The target was a hemerythrin-like domain-containing protein from Gammaproteobacteria.

Target sequence: MKRFLTWRDDWYLGIDEIDQQHLHLVELVNQVADSVMRQNSESNDDGAAMRLVLQLQEETRQHFRDEEAFMRNHEYPQVSSHHREHALLQAELSDLIREIEEGKRRLDIETLTSLKYWLIDHVIDSDMDIARYMNSR

Starting minibinder sequence: MIDVEEAMKELKKRIEEKGEDPEALAKEFGEYVKSKGISLKKVYKEVKELAKNEYLDSKQKRTMARVARIIKFLAIENGELKYLN

All structures and binding outcomes described here were predicted computationally rather than measured.

## Mutant 1

In the starting binder, Lys27 formed a salt bridge with target Glu110, Ile70 lay against target Tyr117, and Phe73 covered target Tyr117, Ile120 and Asp121. The binder was modified through K27R/I70V/F73Y, and its predicted affinity fell. No reliable complex emerged, so contacts could not show which replacement was responsible.

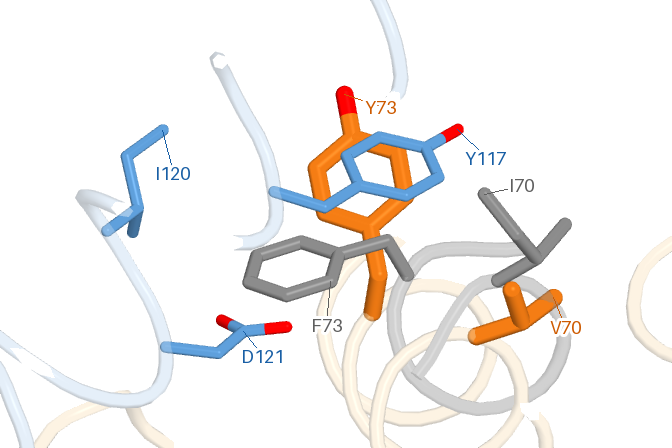
F73Y and I70V, with old side chains in gray, new ones in orange, and target Tyr117, Ile120 and Asp121 in blue. In every panel, a dashed line is a polar contact in that particular model; only those that persist from model to model count as bonds in the text.

## Mutant 2

I71A/F73H/N85Q altered Phe73 alongside Ile71, which had no stable contact, and Asn85, which grazed target Asp125. With these replacements, binding was expected to be poorer. The binding mode was uncertain, but the smaller, more polar histidine may have covered target Tyr117 and Ile120 less well.

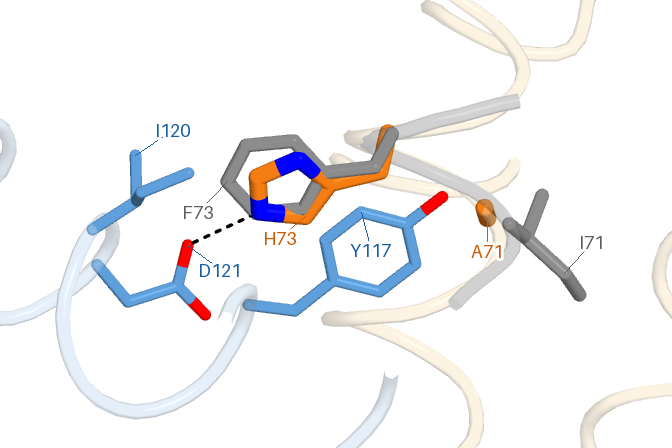
F73H and I71A, with target Tyr117, Ile120 and Asp121.

## Mutant 3

F73I/Y83W/L84I changed Phe73 and two loop residues: Tyr83, which rested on target Arg8, Ile120 and Ile124, and Leu84, which also met Ile124. This mutant was predicted to bind more loosely than the starting design, still the incumbent. It could not be placed reliably, possibly because the reshaped side chains fitted this largely nonpolar surface poorly.

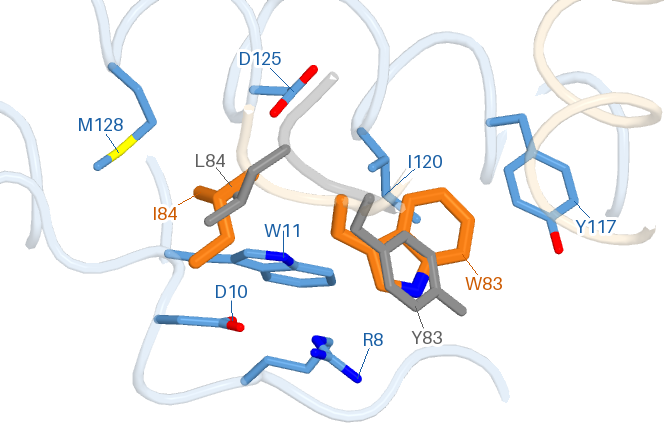
Y83W and L84I, with target Arg8, Trp11 and Ile120.

## Mutant 4

Binder Pro22 only brushed target Arg105, while Lys59 and Lys74, on the binder's fourth helix, had no consistent partners. Modification through P22A/K59Y/L74K raised the predicted affinity, and the mutant became the incumbent. Binder Tyr59 packed against target Asp95 and hydrogen-bonded to Glu99, whereas Ala22 and Lys74 added no contacts. Tyrosine, offering both a ring and a hydroxyl, was the likeliest contributor, although it was not tested alone.

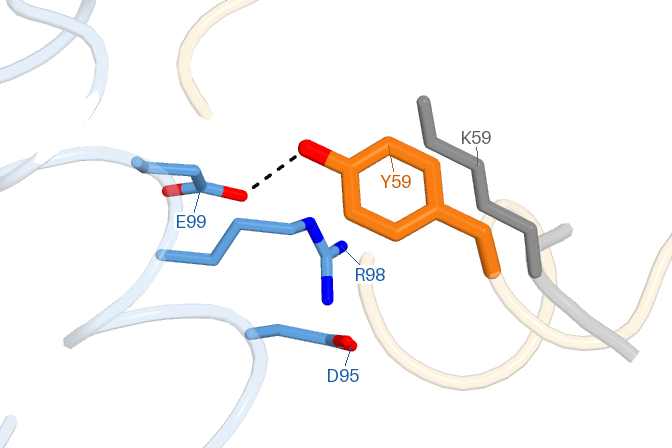
K59Y, with target Asp95, Arg98 and Glu99.

## Mutant 5

A7V/L56P/F73Y replaced two residues without stable contacts and added a hydroxyl to the ring lying on target Tyr117, Ile120 and Asp121. With these changes, binding was expected to be better, and all were carried forward. Tyr73 kept the packing and hydrogen-bonded to the side chain and backbone of target Asp121. These bonds plausibly helped, suggesting that mutant 1 had suffered from its other replacements or its different background.

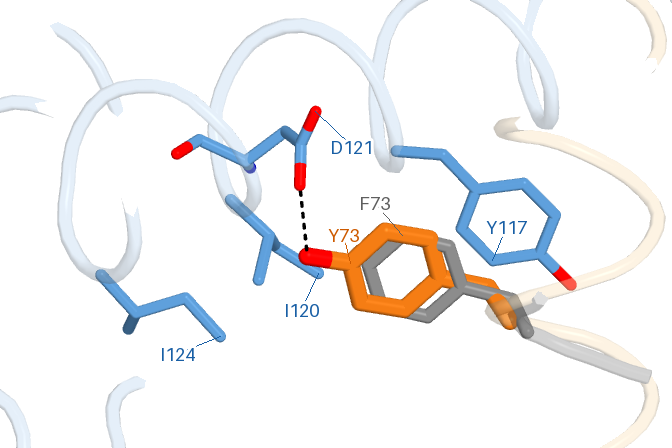
F73Y, with target Tyr117, Ile120, Asp121 and Ile124.

## Mutant 6

E23H/K27H/R69F replaced three salt-bridging residues: Glu23 paired with target Arg105, Lys27 with target Glu110, and Arg69 with target Glu92 and Asp121. The mutant was predicted to bind far more loosely than the incumbent. No dependable pose was found; stripping away so much complementary charge was a likely cause.

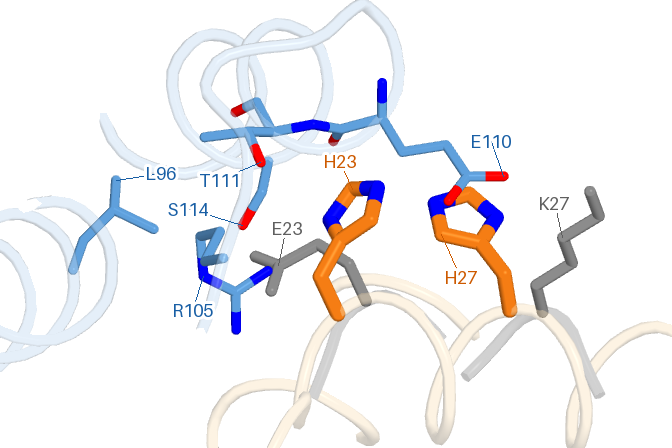
E23H and K27H laid onto the earlier design's pose, with target Arg105, Glu110 and Ser114.

## Mutant 7

Binder Val7 had no stable contact, Ala22 grazed target Arg105, and Tyr73 hydrogen-bonded to target Asp121. V7A/A22P/Y73F restored the starting residues, and predicted affinity fell sharply. The complex was not modelled with confidence, but the loss was consistent with a role for the Tyr73 hydroxyl, which phenylalanine lacks.

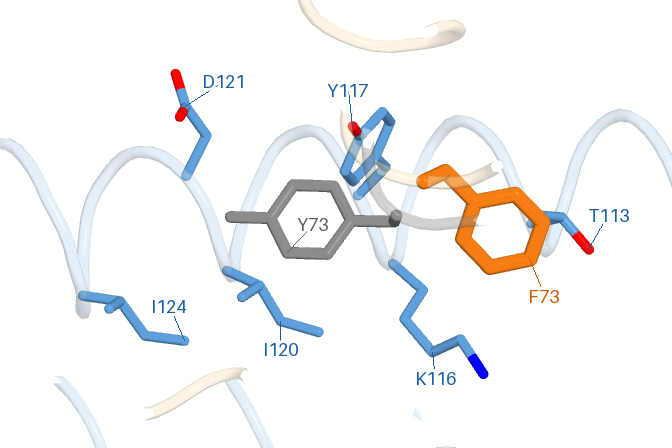
Y73F, with target Tyr117, Ile120 and Asp121.

## Mutant 8

Y59K/I70V/Y73H altered the binder residues lying on target Asp95 and Glu99, on Tyr117, and on the patch around Asp121, respectively. Once these replacements were made, binding was expected to be much poorer. No trustworthy pose resulted, perhaps because packing was eroded at several points along the binder's fourth helix.

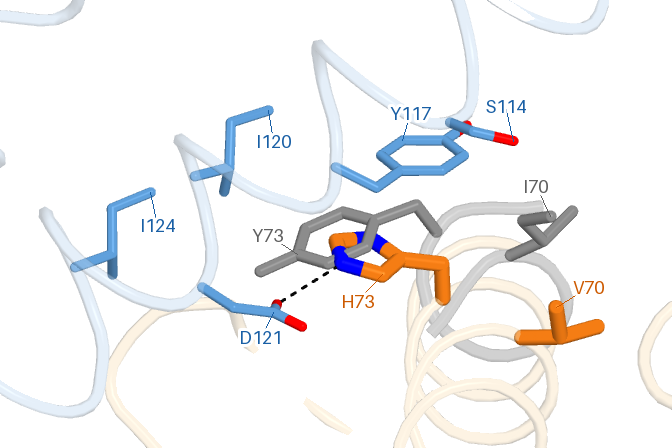
Y73H and I70V, with target Ser114, Tyr117, Ile120 and Asp121.

## Mutant 9

E10K/K27R/Y83F involved Glu10, which had no steady partner, Lys27, paired with target Glu110, and Tyr83, then resting on target Arg8, Trp11, Ile120 and Ile124. For this mutant, far looser binding was predicted. Arg27 preserved the salt bridge, while Phe83 lost only the Trp11 contact. The missing hydroxyl may have mattered, but this small change did not readily explain so large a decline.

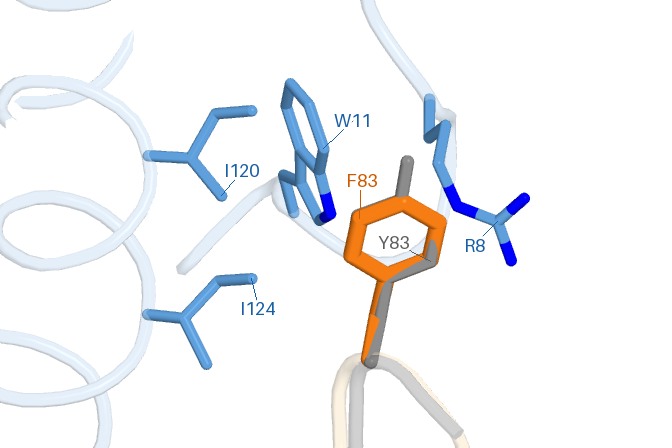
Y83F, with target Arg8, Trp11, Ile120 and Ile124.

## Mutant 10

Binder Glu23 engaged target Arg105 and Ser114, Ala65 skimmed target Glu92, and Arg69 bridged target Glu92 and Asp121 while lying against Tyr117 and Trp118. The binder was modified through E23Y/A65N/R69L, and its computed affinity dropped steeply. Its placement was uncertain. As in mutant 6, uncharged residues at binder positions 23 and 69 presumably could not compensate for the salt bridges.

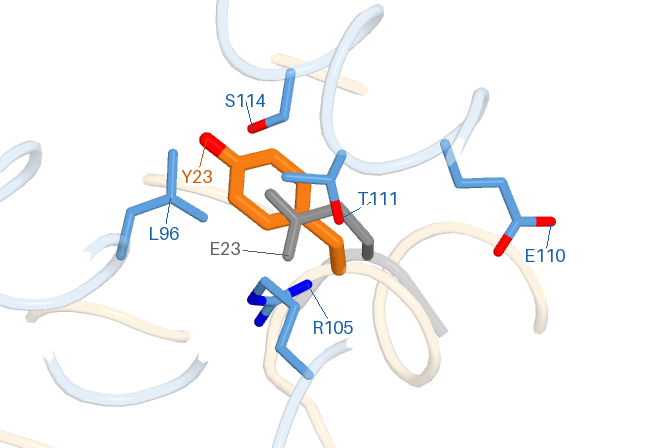
E23Y laid onto the earlier design's pose, with target Arg105, Glu110 and Ser114.

## Mutant 11

K27R/G30M/S35N lay within the binder's second helix, and of the old residues only Lys27 had a steady partner, target Glu110. With these replacements, binding was expected to improve, and the mutant became the incumbent. Arg27 retained the salt bridge and the others made no stable contacts, leaving the gain unexplained by the interface. Methionine may have stabilized the helix relative to flexible glycine.

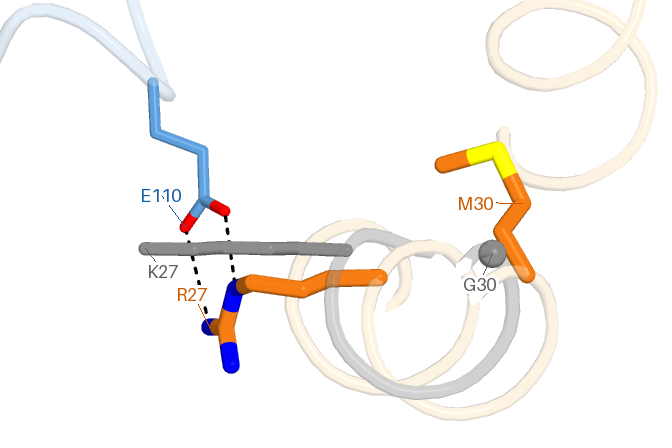
K27R and G30M, with target Glu110.

## Mutant 12

E49K/I70V/K74Q changed Glu49, which lacked a stable contact, and Ile70 and Lys74, both by then resting on target Tyr117. The mutant was predicted to bind much more loosely. None of the new residues engaged the target steadily, and binder Tyr59 lost its hydrogen bond to target Glu99, although binder Lys72 gained a salt bridge with target Asp125. The shorter side chains probably left Tyr117 less well covered.

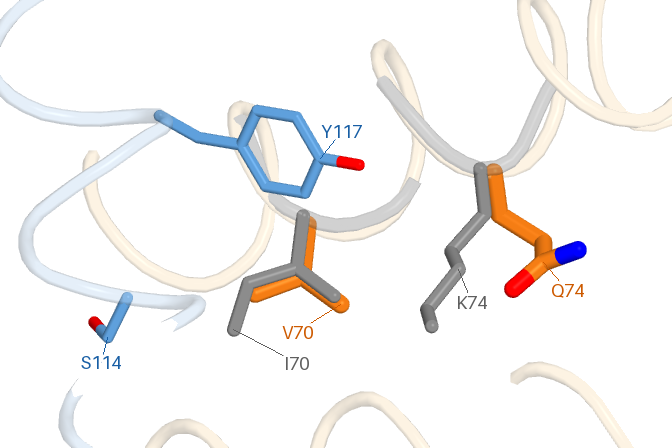
I70V and K74Q, with target Ser114 and Tyr117.

## Mutant 13

Binder Asp21 paired with target Arg105, Asp57 had no steady partner, and Arg69 bridged target Glu92 and Asp121. Modification through D21W/D57F/R69V greatly lowered the predicted affinity and left no reliable pose. Valine has neither the reach nor the charge of arginine, and the decline again implicated Arg69, though never in isolation.

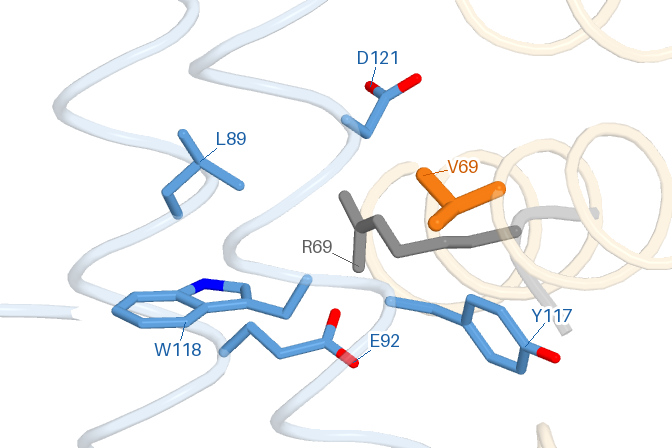
R69V, with target Glu92, Tyr117, Trp118 and Asp121.

## Mutant 14

D57N/K74A/Y83F altered the unengaged Asp57, Lys74 on target Tyr117, and Tyr83 on the target patch around Trp11 and Ile120. With this combination, binding was expected to be far poorer. The new contacts could not be established, but the result echoed mutants 9 and 12, suggesting a cost from losing the hydroxyl, shortening Lys74, or both.

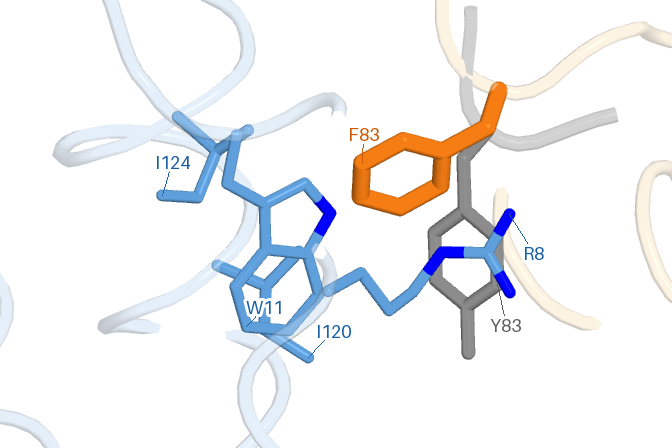
Y83F, with target Arg8, Trp11, Ile120 and Ile124.

## Mutant 15

E20P/D21Y/E77Q removed three acidic residues: Glu20, without a stable contact, Asp21, paired with target Arg105, and Glu77, which packed against and hydrogen-bonded to target Tyr117. Looser binding was predicted than for the incumbent. Tyr21 lay against Arg105 in place of the salt bridge, and Gln77 scarcely reached Tyr117. Either weakened interaction could have accounted for the loss.

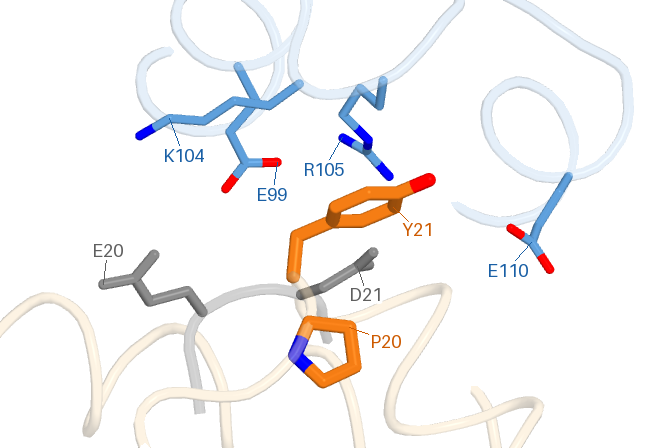
D21Y and E20P, with target Glu99, Lys104, Arg105 and Glu110.

## Mutant 16

Binder Glu54, Lys61 and Ile71 all lacked steady target contacts. The binder was modified through E54K/K61M/I71A, and its predicted affinity rose, making this the incumbent. The new residues were equally unengaged, but binder Tyr44 gained packing and a hydrogen bond with target Asp121, and binder Lys48 a salt bridge with target Glu85. Binder Asp21 lost its pairing with target Arg105. The benefit was probably indirect, perhaps a shift that drew the binder's third helix closer.

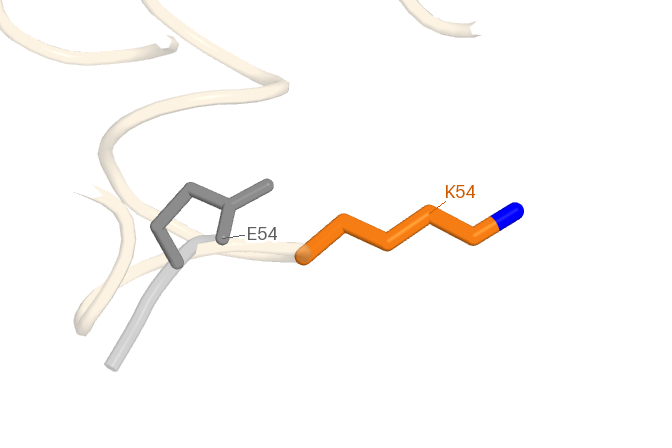
E54K, with the old binder laid onto the new pose and no target residue close enough to draw.

## Mutant 17

K48R/K52N/R66L replaced Lys48, paired with target Glu85, Asp121 and Asp125; Lys52, which met target Ser81, Arg84 and Glu85; and Arg66, on target Leu96 near the like-charged Arg105. With these changes, binding was expected to be much poorer. Arg48 kept its salt bridges, but Asn52 lost the hydrogen bond to Ser81 and traded the Glu85 salt bridge for a hydrogen bond. Leu66 only grazed target Glu92. Losing long, cationic side chains likely suited this acidic surface badly.

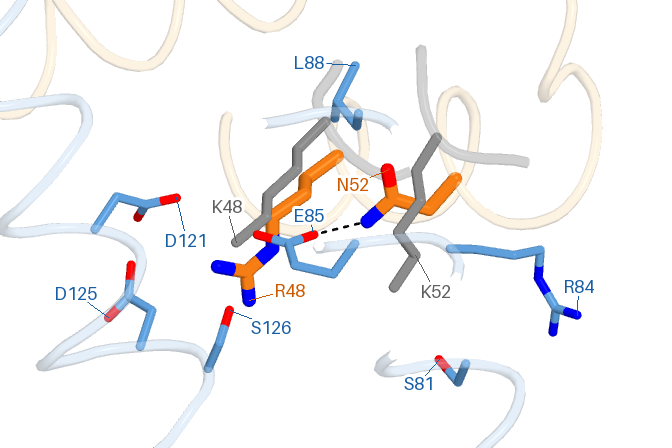
K48R and K52N, with target Ser81, Arg84, Glu85, Asp121 and Asp125.

## Mutant 18

A51I/K52I/K74M changed Ala51, on target Leu88, Lys52, bonded to target Ser81 and Glu85, and Lys74, on target Tyr117. This mutant was predicted to bind more loosely than the incumbent. Ile52 packed against target Arg84 and Leu88 without the polar bonds, while Ile51 and Met74 only brushed their partners. Added hydrophobicity apparently did not make up for the lost interactions.

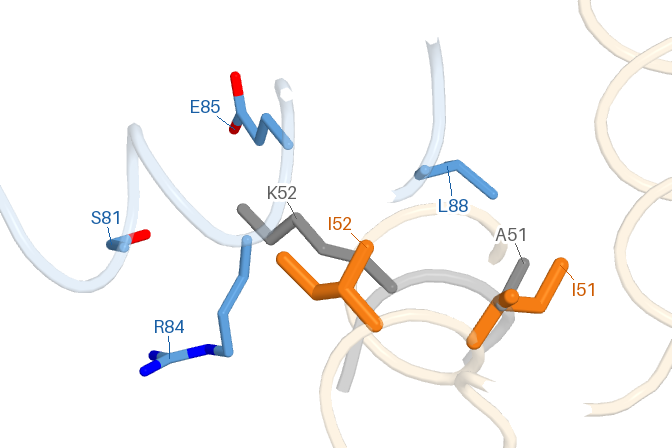
K52I and A51I, with target Ser81, Arg84, Glu85 and Leu88.

## The resulting design

Mutant 16 was the best design overall, predicted to bind far better than the start. It carried A7V/P22A/K27R/G30M/S35N/E54K/L56P/K59Y/K61M/I71A/F73Y/L74K.

Final sequence: MIDVEEVMKELKKRIEEKGEDAEALAREFMEYVKNKGISLKKVYKEVKELAKNKYPDSYQMRTMARVARIAKYKAIENGELKYLN

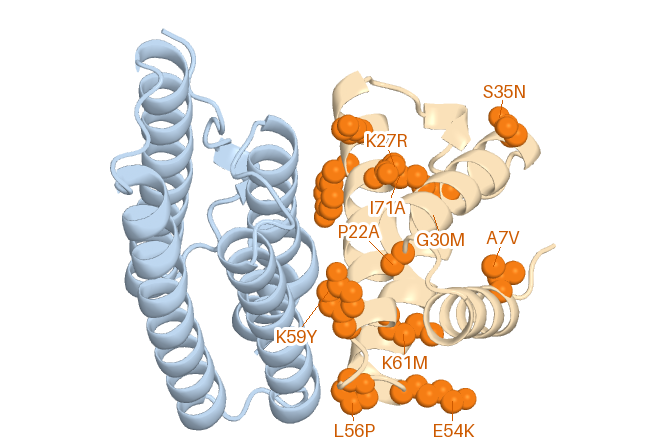
The whole final complex, with the target in pale blue, the binder in pale orange, and side chains differing from the start as orange spheres.

Because replacements came in groups, the preferences at single positions remained inferences. On the binder's fourth helix, the predictions favored arginine at 69 between target Glu92 and Asp121, and tyrosines at 59 and 73 that both packed and hydrogen-bonded to target Glu99 and Asp121, respectively. Target Tyr117 was best surrounded by binder Ile70, Lys74 and Glu77, which supplied nonpolar bulk, reach and a hydrogen-bond acceptor. On the third helix, the favored arrangement had Tyr44 at target Asp121, a small residue at 51 against target Leu88, and positive charges at 48 and 52 facing target Glu85. Binder Glu23 complemented target Arg105.

The predictions disfavored combinations that exchanged salt bridges for hydrophobic bulk, shortened the binder side chains at 70 or 74, or put histidine or isoleucine at 73. They also argued against replacing binder Tyr83, although it lay outside the final modelled interface.